The binder covers a largely nonpolar surface formed by two helices and their neighbouring loops, with several glutamates along its edges. This surface belongs to a MarR family DNA-binding transcriptional regulator from Mycobacteriales.

Target sequence: MSGGTTRPVERPTLALLRTSRAMSEAVSVVTARFGLTVDQWLLLELLVDHRSSGLSMTELRELTGLTGPTLTRTVDRLISDALAHREVDAHDRRRVLVHVSTEGRAVHRRSVASVDKLEEEMGYVSEGAAPYVHGNT

Starting design, an 85-residue minibinder: MSFKQKMIEYFKKRKEKSKDPKMKKAFQEVIDFMEELEKDPELSDKEFVKKVQNLIDKQVKISKKKGEYSGALIVILFNNFALSR

Computed backbone of the complex, before any changes:
Amino acid sequence: MSGGTTRPVERPTLALLRTSRAMSEAVSVVTARFGLTVDQWLLLELLVDHRSSGLSMTELRELTGLTGPTLTRTVDRLISDALAHREVDAHDRRRVLVHVSTEGRAVHRRSVASVDKLEEEMGYVSEGAAPYVHGNT
Amino acid sequence: MSFKQKMIEYFKKRKEKSKDPKMKKAFQEVIDFMEELEKDPELSDKEFVKKVQNLIDKQVKISKKKGEYSGALIVILFNNFALSR
Repeated sequence: MSGGTTRPVERPTLALLRTSRAMSEAVSVVTARFGLTVDQWLLLELLVDHRSSGLSMTELRELTGLTGPTLTRTVDRLISDALAHREVDAHDRRRVLVHVSTEGRAVHRRSVASVDKLEEEMGYVSEGAAPYVHGNT
Repeated sequence: MSFKQKMIEYFKKRKEKSKDPKMKKAFQEVIDFMEELEKDPELSDKEFVKKVQNLIDKQVKISKKKGEYSGALIVILFNNFALSR
């Protein structure tokens, strides 16, 4: 048993949970400048990343971890603001996909520089790091 | 270098790298507080960390009321130091 009584900092699990909450808060300050909640911005990022295929509600739920009601409200809000739209899957007409709209892509694009600056201040990425690679072309 | 000095130097380096005047001010407030605490030779590293955490929690509340993220970023960086130990 060594070092236990001399650790001056919080245990990693608590530090990570506090960091996660602080990250959400910092991101929300940035996204609010563009009229978006953190959840709306998260969905836009995912939809931009999958713009060639779209995403089903099941896929969005799996990728975000949002509850069903929260996800539904967030998607409905994006659609109401014309930032996303629903489309029936060409390969399975019972399946509905959510796609980012042209305006949704534009809003997301305008936010990227501000999110990049926030991430640089967090210390996770180098100044001038390469842009993130989005998923499908 | 002592634990307290390592933490002070960490925040000084982050302040130097920042391009945001509001972030630089927030860093300086934390640095000044830590340097004042360091004058007390009886203060343990654990007590030092607790006092710094309390200041940072107050900064979060203040910056949030102003619609700023400087306090939240200080929390993130404080915890990054803890995770890198």

The binder's fourth helix lies along the target from Pro12 to Val30 and also reaches target Leu118, Glu121, Met122 and Tyr124. All structures and binding outcomes here are computed predictions, not laboratory measurements. Each trial changes the binder and is compared with the template, the best design so far.

## Trial 1: Position 79

What does Asn79Gln do? The variant ranks far lower, so the template stays. Binder Asn79 rests against target Ala15, whereas the glutamine variant cannot be placed reliably on the target. Both side chains are amides, which suggests that the extra length is hard to accommodate.

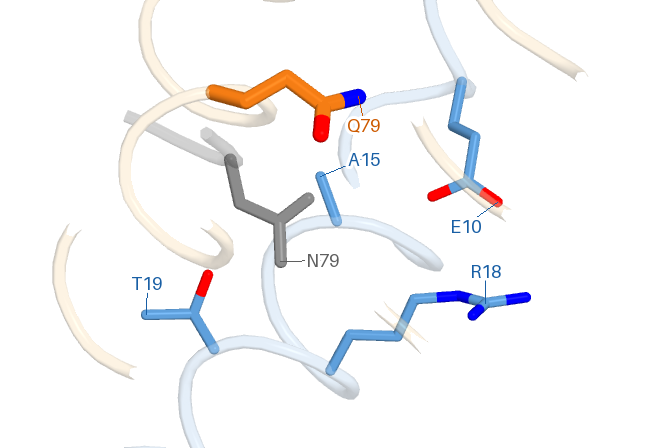
Asn79Gln laid onto the earlier pose, with the old side chain gray, the new one orange and target Ala15, Arg18 and Thr19 blue. Only one of the repeated predictions is pictured each time, with dashes for its possible hydrogen bonds; the text goes by what most predictions agree on, which may be fewer bonds.

## Trial 2: Position 77

How does Leu77His fare? It ranks higher and becomes the template. Histidine keeps leucine's contact with target Met122 and adds a hydrogen bond to the backbone of target Glu121, while binder Ile76 gains contact with target Tyr124. A compact ring that can also hydrogen bond probably suits this end of the target helix.

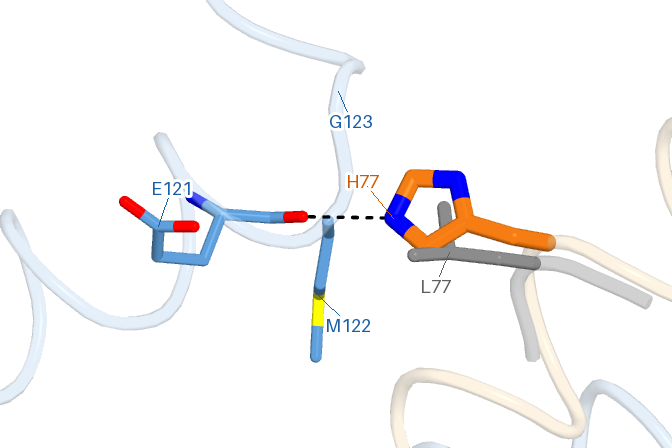
Leu77His beside target Glu121, Met122 and Gly123.

## Trial 3: Positions 19 and 77

What follows from Lys19Arg with His77Trp? The pair ranks lower. In a binder loop, Arg19 keeps the backbone hydrogen bond to target Glu121. Tryptophan only grazes that glutamate, losing histidine's hydrogen bond and its contact with target Met122. Binder Ile76 and Asn80 lose interactions too, so the larger ring may unsettle its neighbours, though neither change is tested alone.

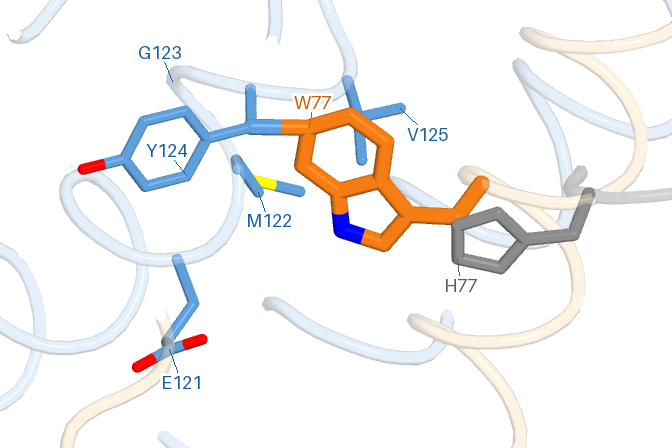
His77Trp near target Glu121, Met122 and Tyr124.

## Trial 4: Position 73

Does Leu73Ile matter? The ranking is about the same, and leucine stays. Both isomers sit against target Leu118, Glu121 and Met122, so this patch seems to accept either shape, even though some contacts with target Glu121 and Tyr124 disappear elsewhere.

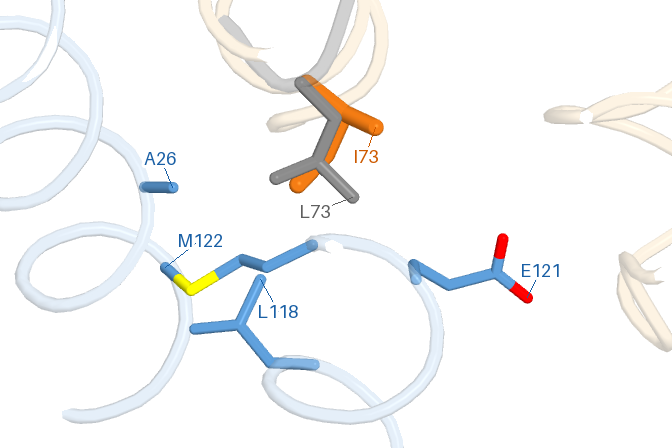
Leu73Ile among target Leu118, Glu121 and Met122.

## Trial 5: Position 59

What about Gln59Lys, in the third helix? It ranks about level with the template and is not kept. Neither side chain makes lasting contact with the target, which probably explains why the added charge matters little.

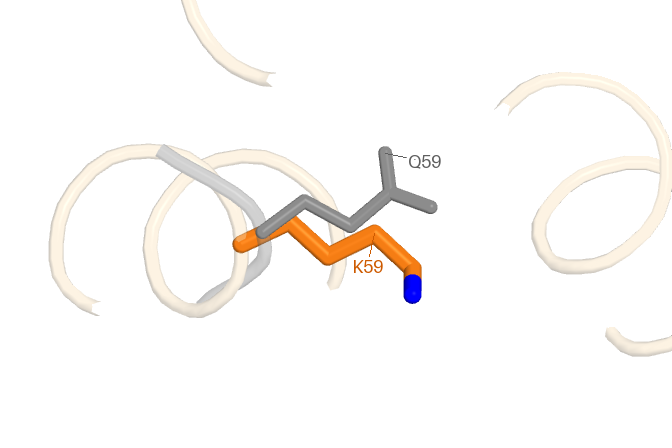
Gln59Lys, with no target residue close enough to draw.

## Trial 6: Position 83

Where does Leu83Lys rank? Lower than the template. Leucine nestles against target Pro12, Ala15 and Leu16, while lysine finds no stable partner, and binder Phe3 and Ala82 lose touch with target Val9. A charged tip appears poorly suited to this hydrophobic patch.

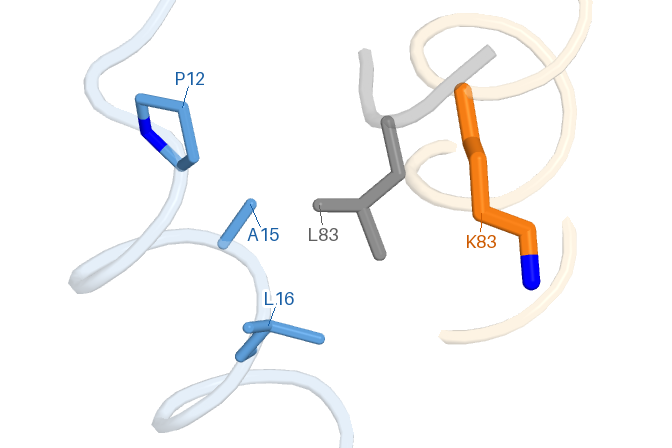
Leu83Lys by target Pro12, Ala15 and Leu16.

## Trial 7: Position 73

How does Leu73Met compare? It roughly ties with the template, which is retained. Flexible, nonpolar methionine covers target Leu118, Glu121 and Met122 as leucine does. Target Glu121 gains a hydrogen bond from binder Arg14 but loses contacts with binder Lys19 and Asp20, perhaps an even trade.

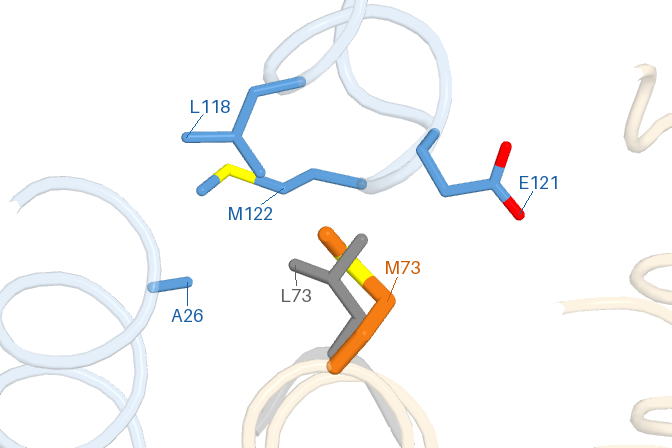
Leu73Met facing target Leu118, Glu121 and Met122.

## Trial 8: Position 75

What is the effect of Val75Leu? The design ranks lower. Valine and leucine both lean on target Ala22, so the contacts do not explain the drop. The site may simply prefer a shorter side chain.

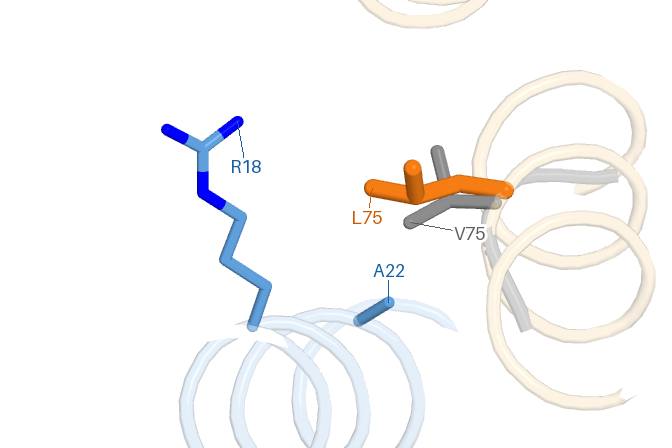
Val75Leu next to target Arg18 and Ala22.

## Trial 9: Positions 46 and 73

Do Lys46Gln and Leu73Ile together shift the ranking? Hardly at all, and neither is kept. In the third helix, glutamine gives up lysine's faint contact with target Pro8, presumably a cheap loss. Isoleucine again preserves the packing against target Leu118, Glu121 and Met122.

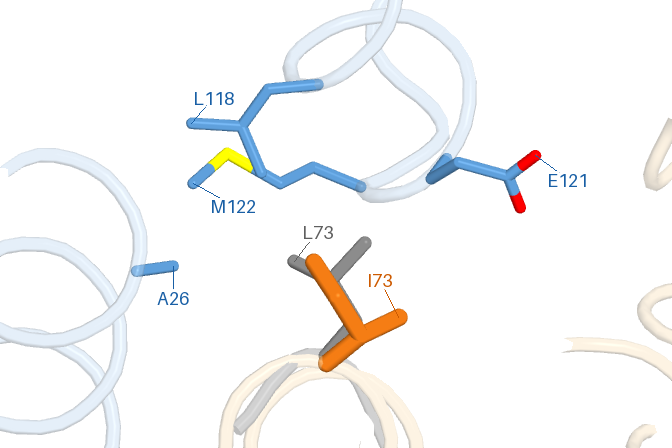
Leu73Ile with target Ala26, Leu118, Glu121 and Met122.

## Trial 10: Position 72

What happens with Ala72Tyr? It ranks higher and is carried forward. Alanine touches target Glu25 and Ala26, and tyrosine extends that contact to target Ala22. The target's small alanines probably leave room for a broad ring to lie along the helix and bury more surface.

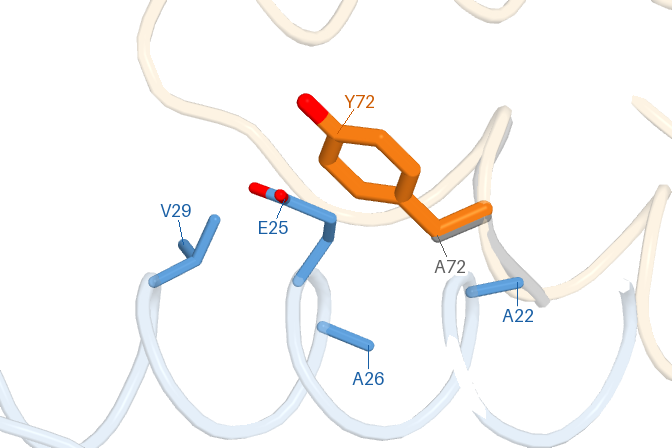
Ala72Tyr alongside target Ala22, Glu25, Ala26 and Val29.

## Trial 11: Positions 73 and 83

How do Leu73His and Leu83Ala fare together? They rank far lower, and no dependable bound arrangement emerges. In the template, Leu73 meets target Leu118, Glu121 and Met122, and Leu83 meets target Pro12, Ala15 and Leu16. Making one more polar and shortening the other plausibly undermines both patches, but the effects cannot be separated.

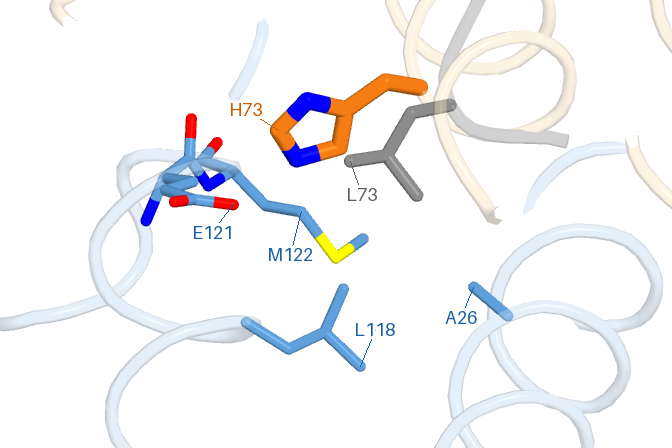
Leu73His shown with target Leu118, Glu121 and Met122.

## Trial 12: Position 73

What does Leu73Val do? It leaves the ranking about where it was, and the template stands. Valine still touches target Glu121 but no longer reaches target Leu118 or Met122. Leucine's full reach therefore seems dispensable, at least when the replacement is nonpolar.

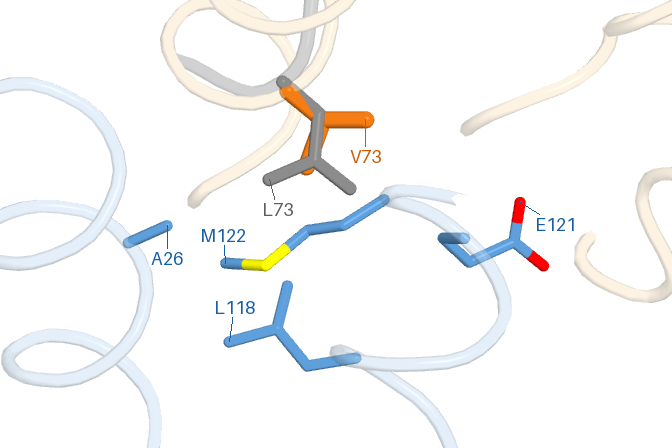
Leu73Val opposite target Leu118, Glu121 and Met122.

## Trial 13: Positions 72 and 84

What comes of Tyr72Arg with Ser84Tyr? This variant ranks far lower. Arginine keeps contact with target Ala22 and forms a salt bridge with target Glu25, but loses target Ala26. Binder position 84 has no consistent target contact before or after. Either change could be responsible, and the new charge pair does not offset the cost.

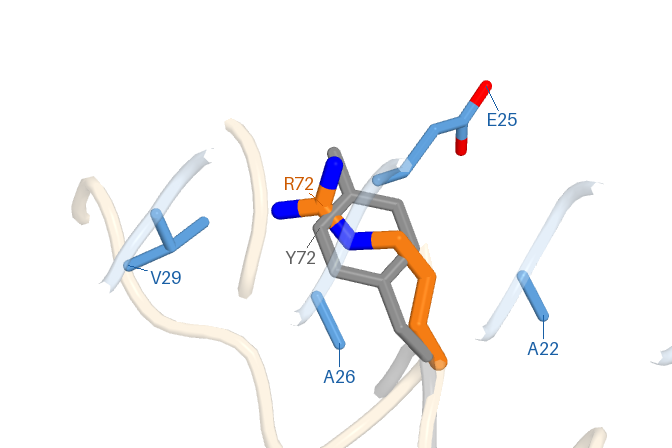
Tyr72Arg near target Ala22, Glu25 and Ala26.

## Trial 14: Position 19

Does Lys19Gln make a difference? The two designs rank about equally, so lysine remains. The hydrogen bond to target Glu121 comes from the binder loop's backbone, which likely explains why it survives a different side chain.

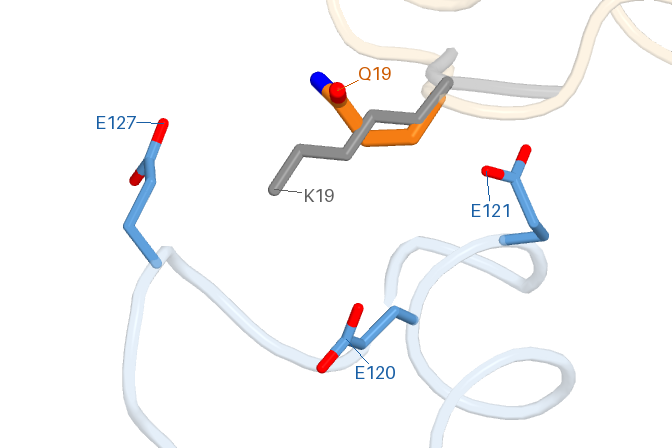
Lys19Gln beside target Glu120, Glu121 and Glu127.

## Trial 15: Position 45

How does Asp45Phe, in the third helix, compare? It ranks lower. Aspartate just brushes target Pro8, and phenylalanine settles on nothing. Elsewhere, contacts with target Val9 and Glu121 are lost, while binder Asn79 gains a hydrogen bond to target Ala15. A hydrophobic ring left without a partner may be the liability.

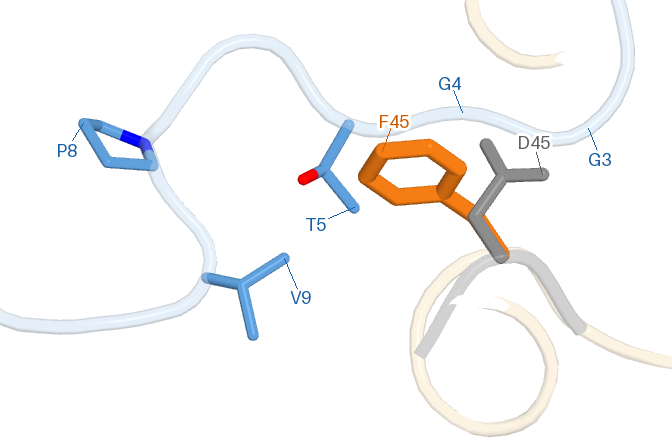
Asp45Phe with target Thr5, Pro8 and Val9.

## Trial 16: Positions 82 and 85

What do Ala82Leu and Arg85Gln do together? They rank higher, and both enter the template. Where alanine touches target Val9, leucine lies against target Glu10, and binder Lys19 gains a salt bridge with target Glu127. Neither residue at position 85 holds a contact. Leucine's reach or the removal of a positive charge might help, but neither change is isolated.

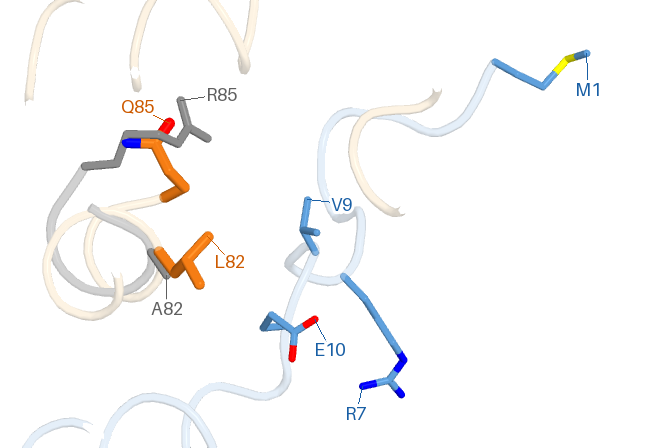
Ala82Leu and Arg85Gln near target Arg7, Val9 and Glu10.

## Trial 17: Position 75

Where does Val75Trp leave the design? Lower in the ranking. Tryptophan swaps valine's contact with target Ala22 for packing against target Arg18 and a hydrogen bond to target Thr19. Interactions with target Val9, Glu10 and Glu127 are lost elsewhere. As with leucine here, added bulk seems to fit poorly.

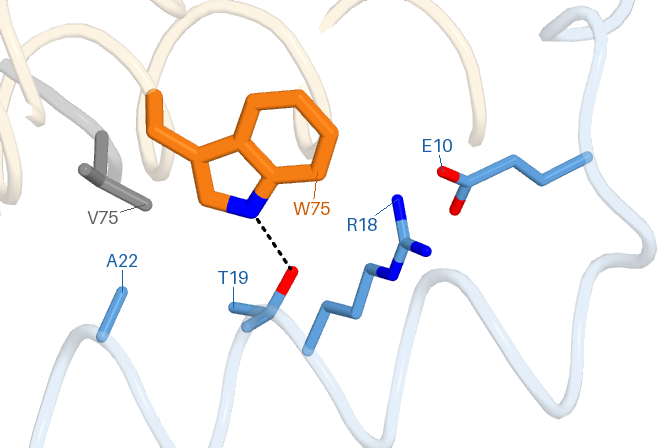
Val75Trp by target Arg18, Thr19 and Ala22.

## Trial 18: Position 73

How does Leu73Val fare on the current template? It again ranks about the same and is not adopted. Valine keeps target Glu121 while giving up target Leu118 and Met122, supporting the idea that this position tolerates nonpolar side chains of differing size.

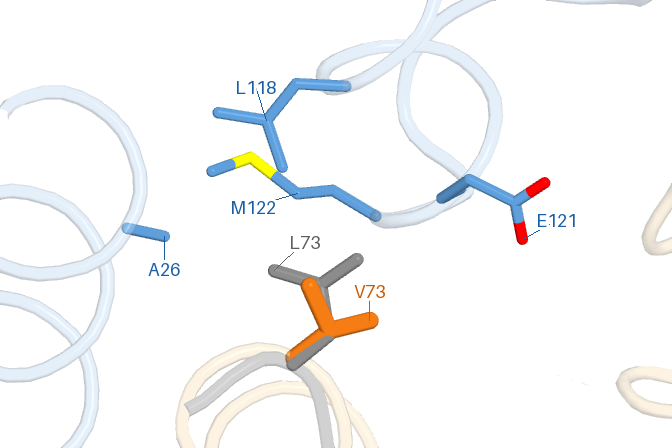
Leu73Val amid target Ala26, Leu118, Glu121 and Met122.

## Trial 19: Position 72

What is the effect of Tyr72Trp? The ranking is essentially unchanged, and tyrosine stays. Both rings cover target Ala22, Glu25 and Ala26, although tryptophan misses target Val29, which tyrosine reaches in this template. Aromatic coverage appears to matter more than the particular ring.

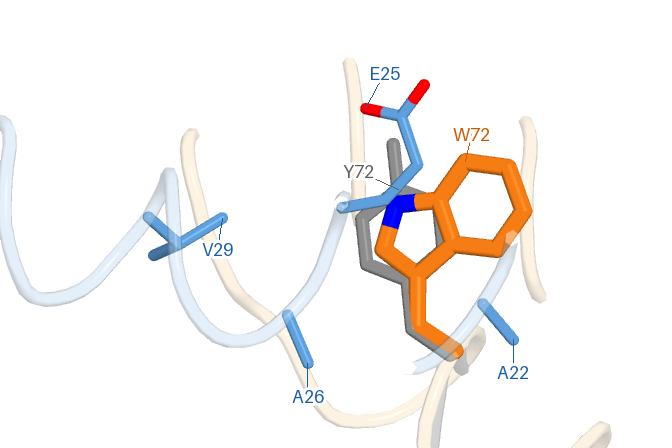
Tyr72Trp alongside target Ala22, Glu25, Ala26 and Val29.

## What this target wants from a binder

The best design carries Leu77His, Ala72Tyr, Ala82Leu and Arg85Gln. It ranks far higher than the start, with a confidently predicted interface.

Final sequence: MSFKQKMIEYFKKRKEKSKDPKMKKAFQEVIDFMEELEKDPELSDKEFVKKVQNLIDKQVKISKKKGEYSGYLIVIHFNNFLLSQ

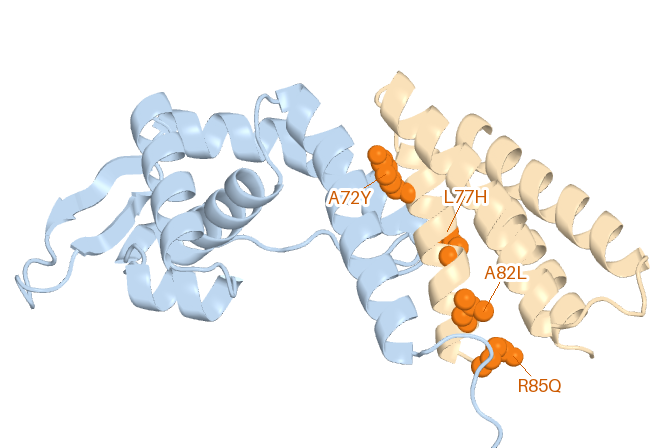
The final complex, with the target pale blue, the binder pale orange and side chains that differ from the start as orange spheres.

The predictions favor an interface carried by the binder's fourth helix. Its Tyr69 and Ile76, never varied here, each span both target helices. Position 72 does well with an aromatic ring over target Ala22, Glu25 and Ala26, and position 83 with leucine against target Pro12, Ala15 and Leu16. Position 73 accepts leucine, isoleucine, methionine or valine.

Compact residues are favored at binder positions 75 and 79, namely valine and asparagine. Histidine at 77 combines packing with a hydrogen bond to the target backbone, while binder Ser18, Lys19 and Asn80 supply polar contacts around target Glu121, Tyr124 and Glu127. Binder Leu82 and Gln85 are supported only as a pair.

The predictions argue against larger side chains at 75 or 79, lysine at 83 and phenylalanine at 45. Tryptophan at 77, histidine at 73 and arginine at 72 also warrant caution, though each ranks lower only in a trial shared with another change.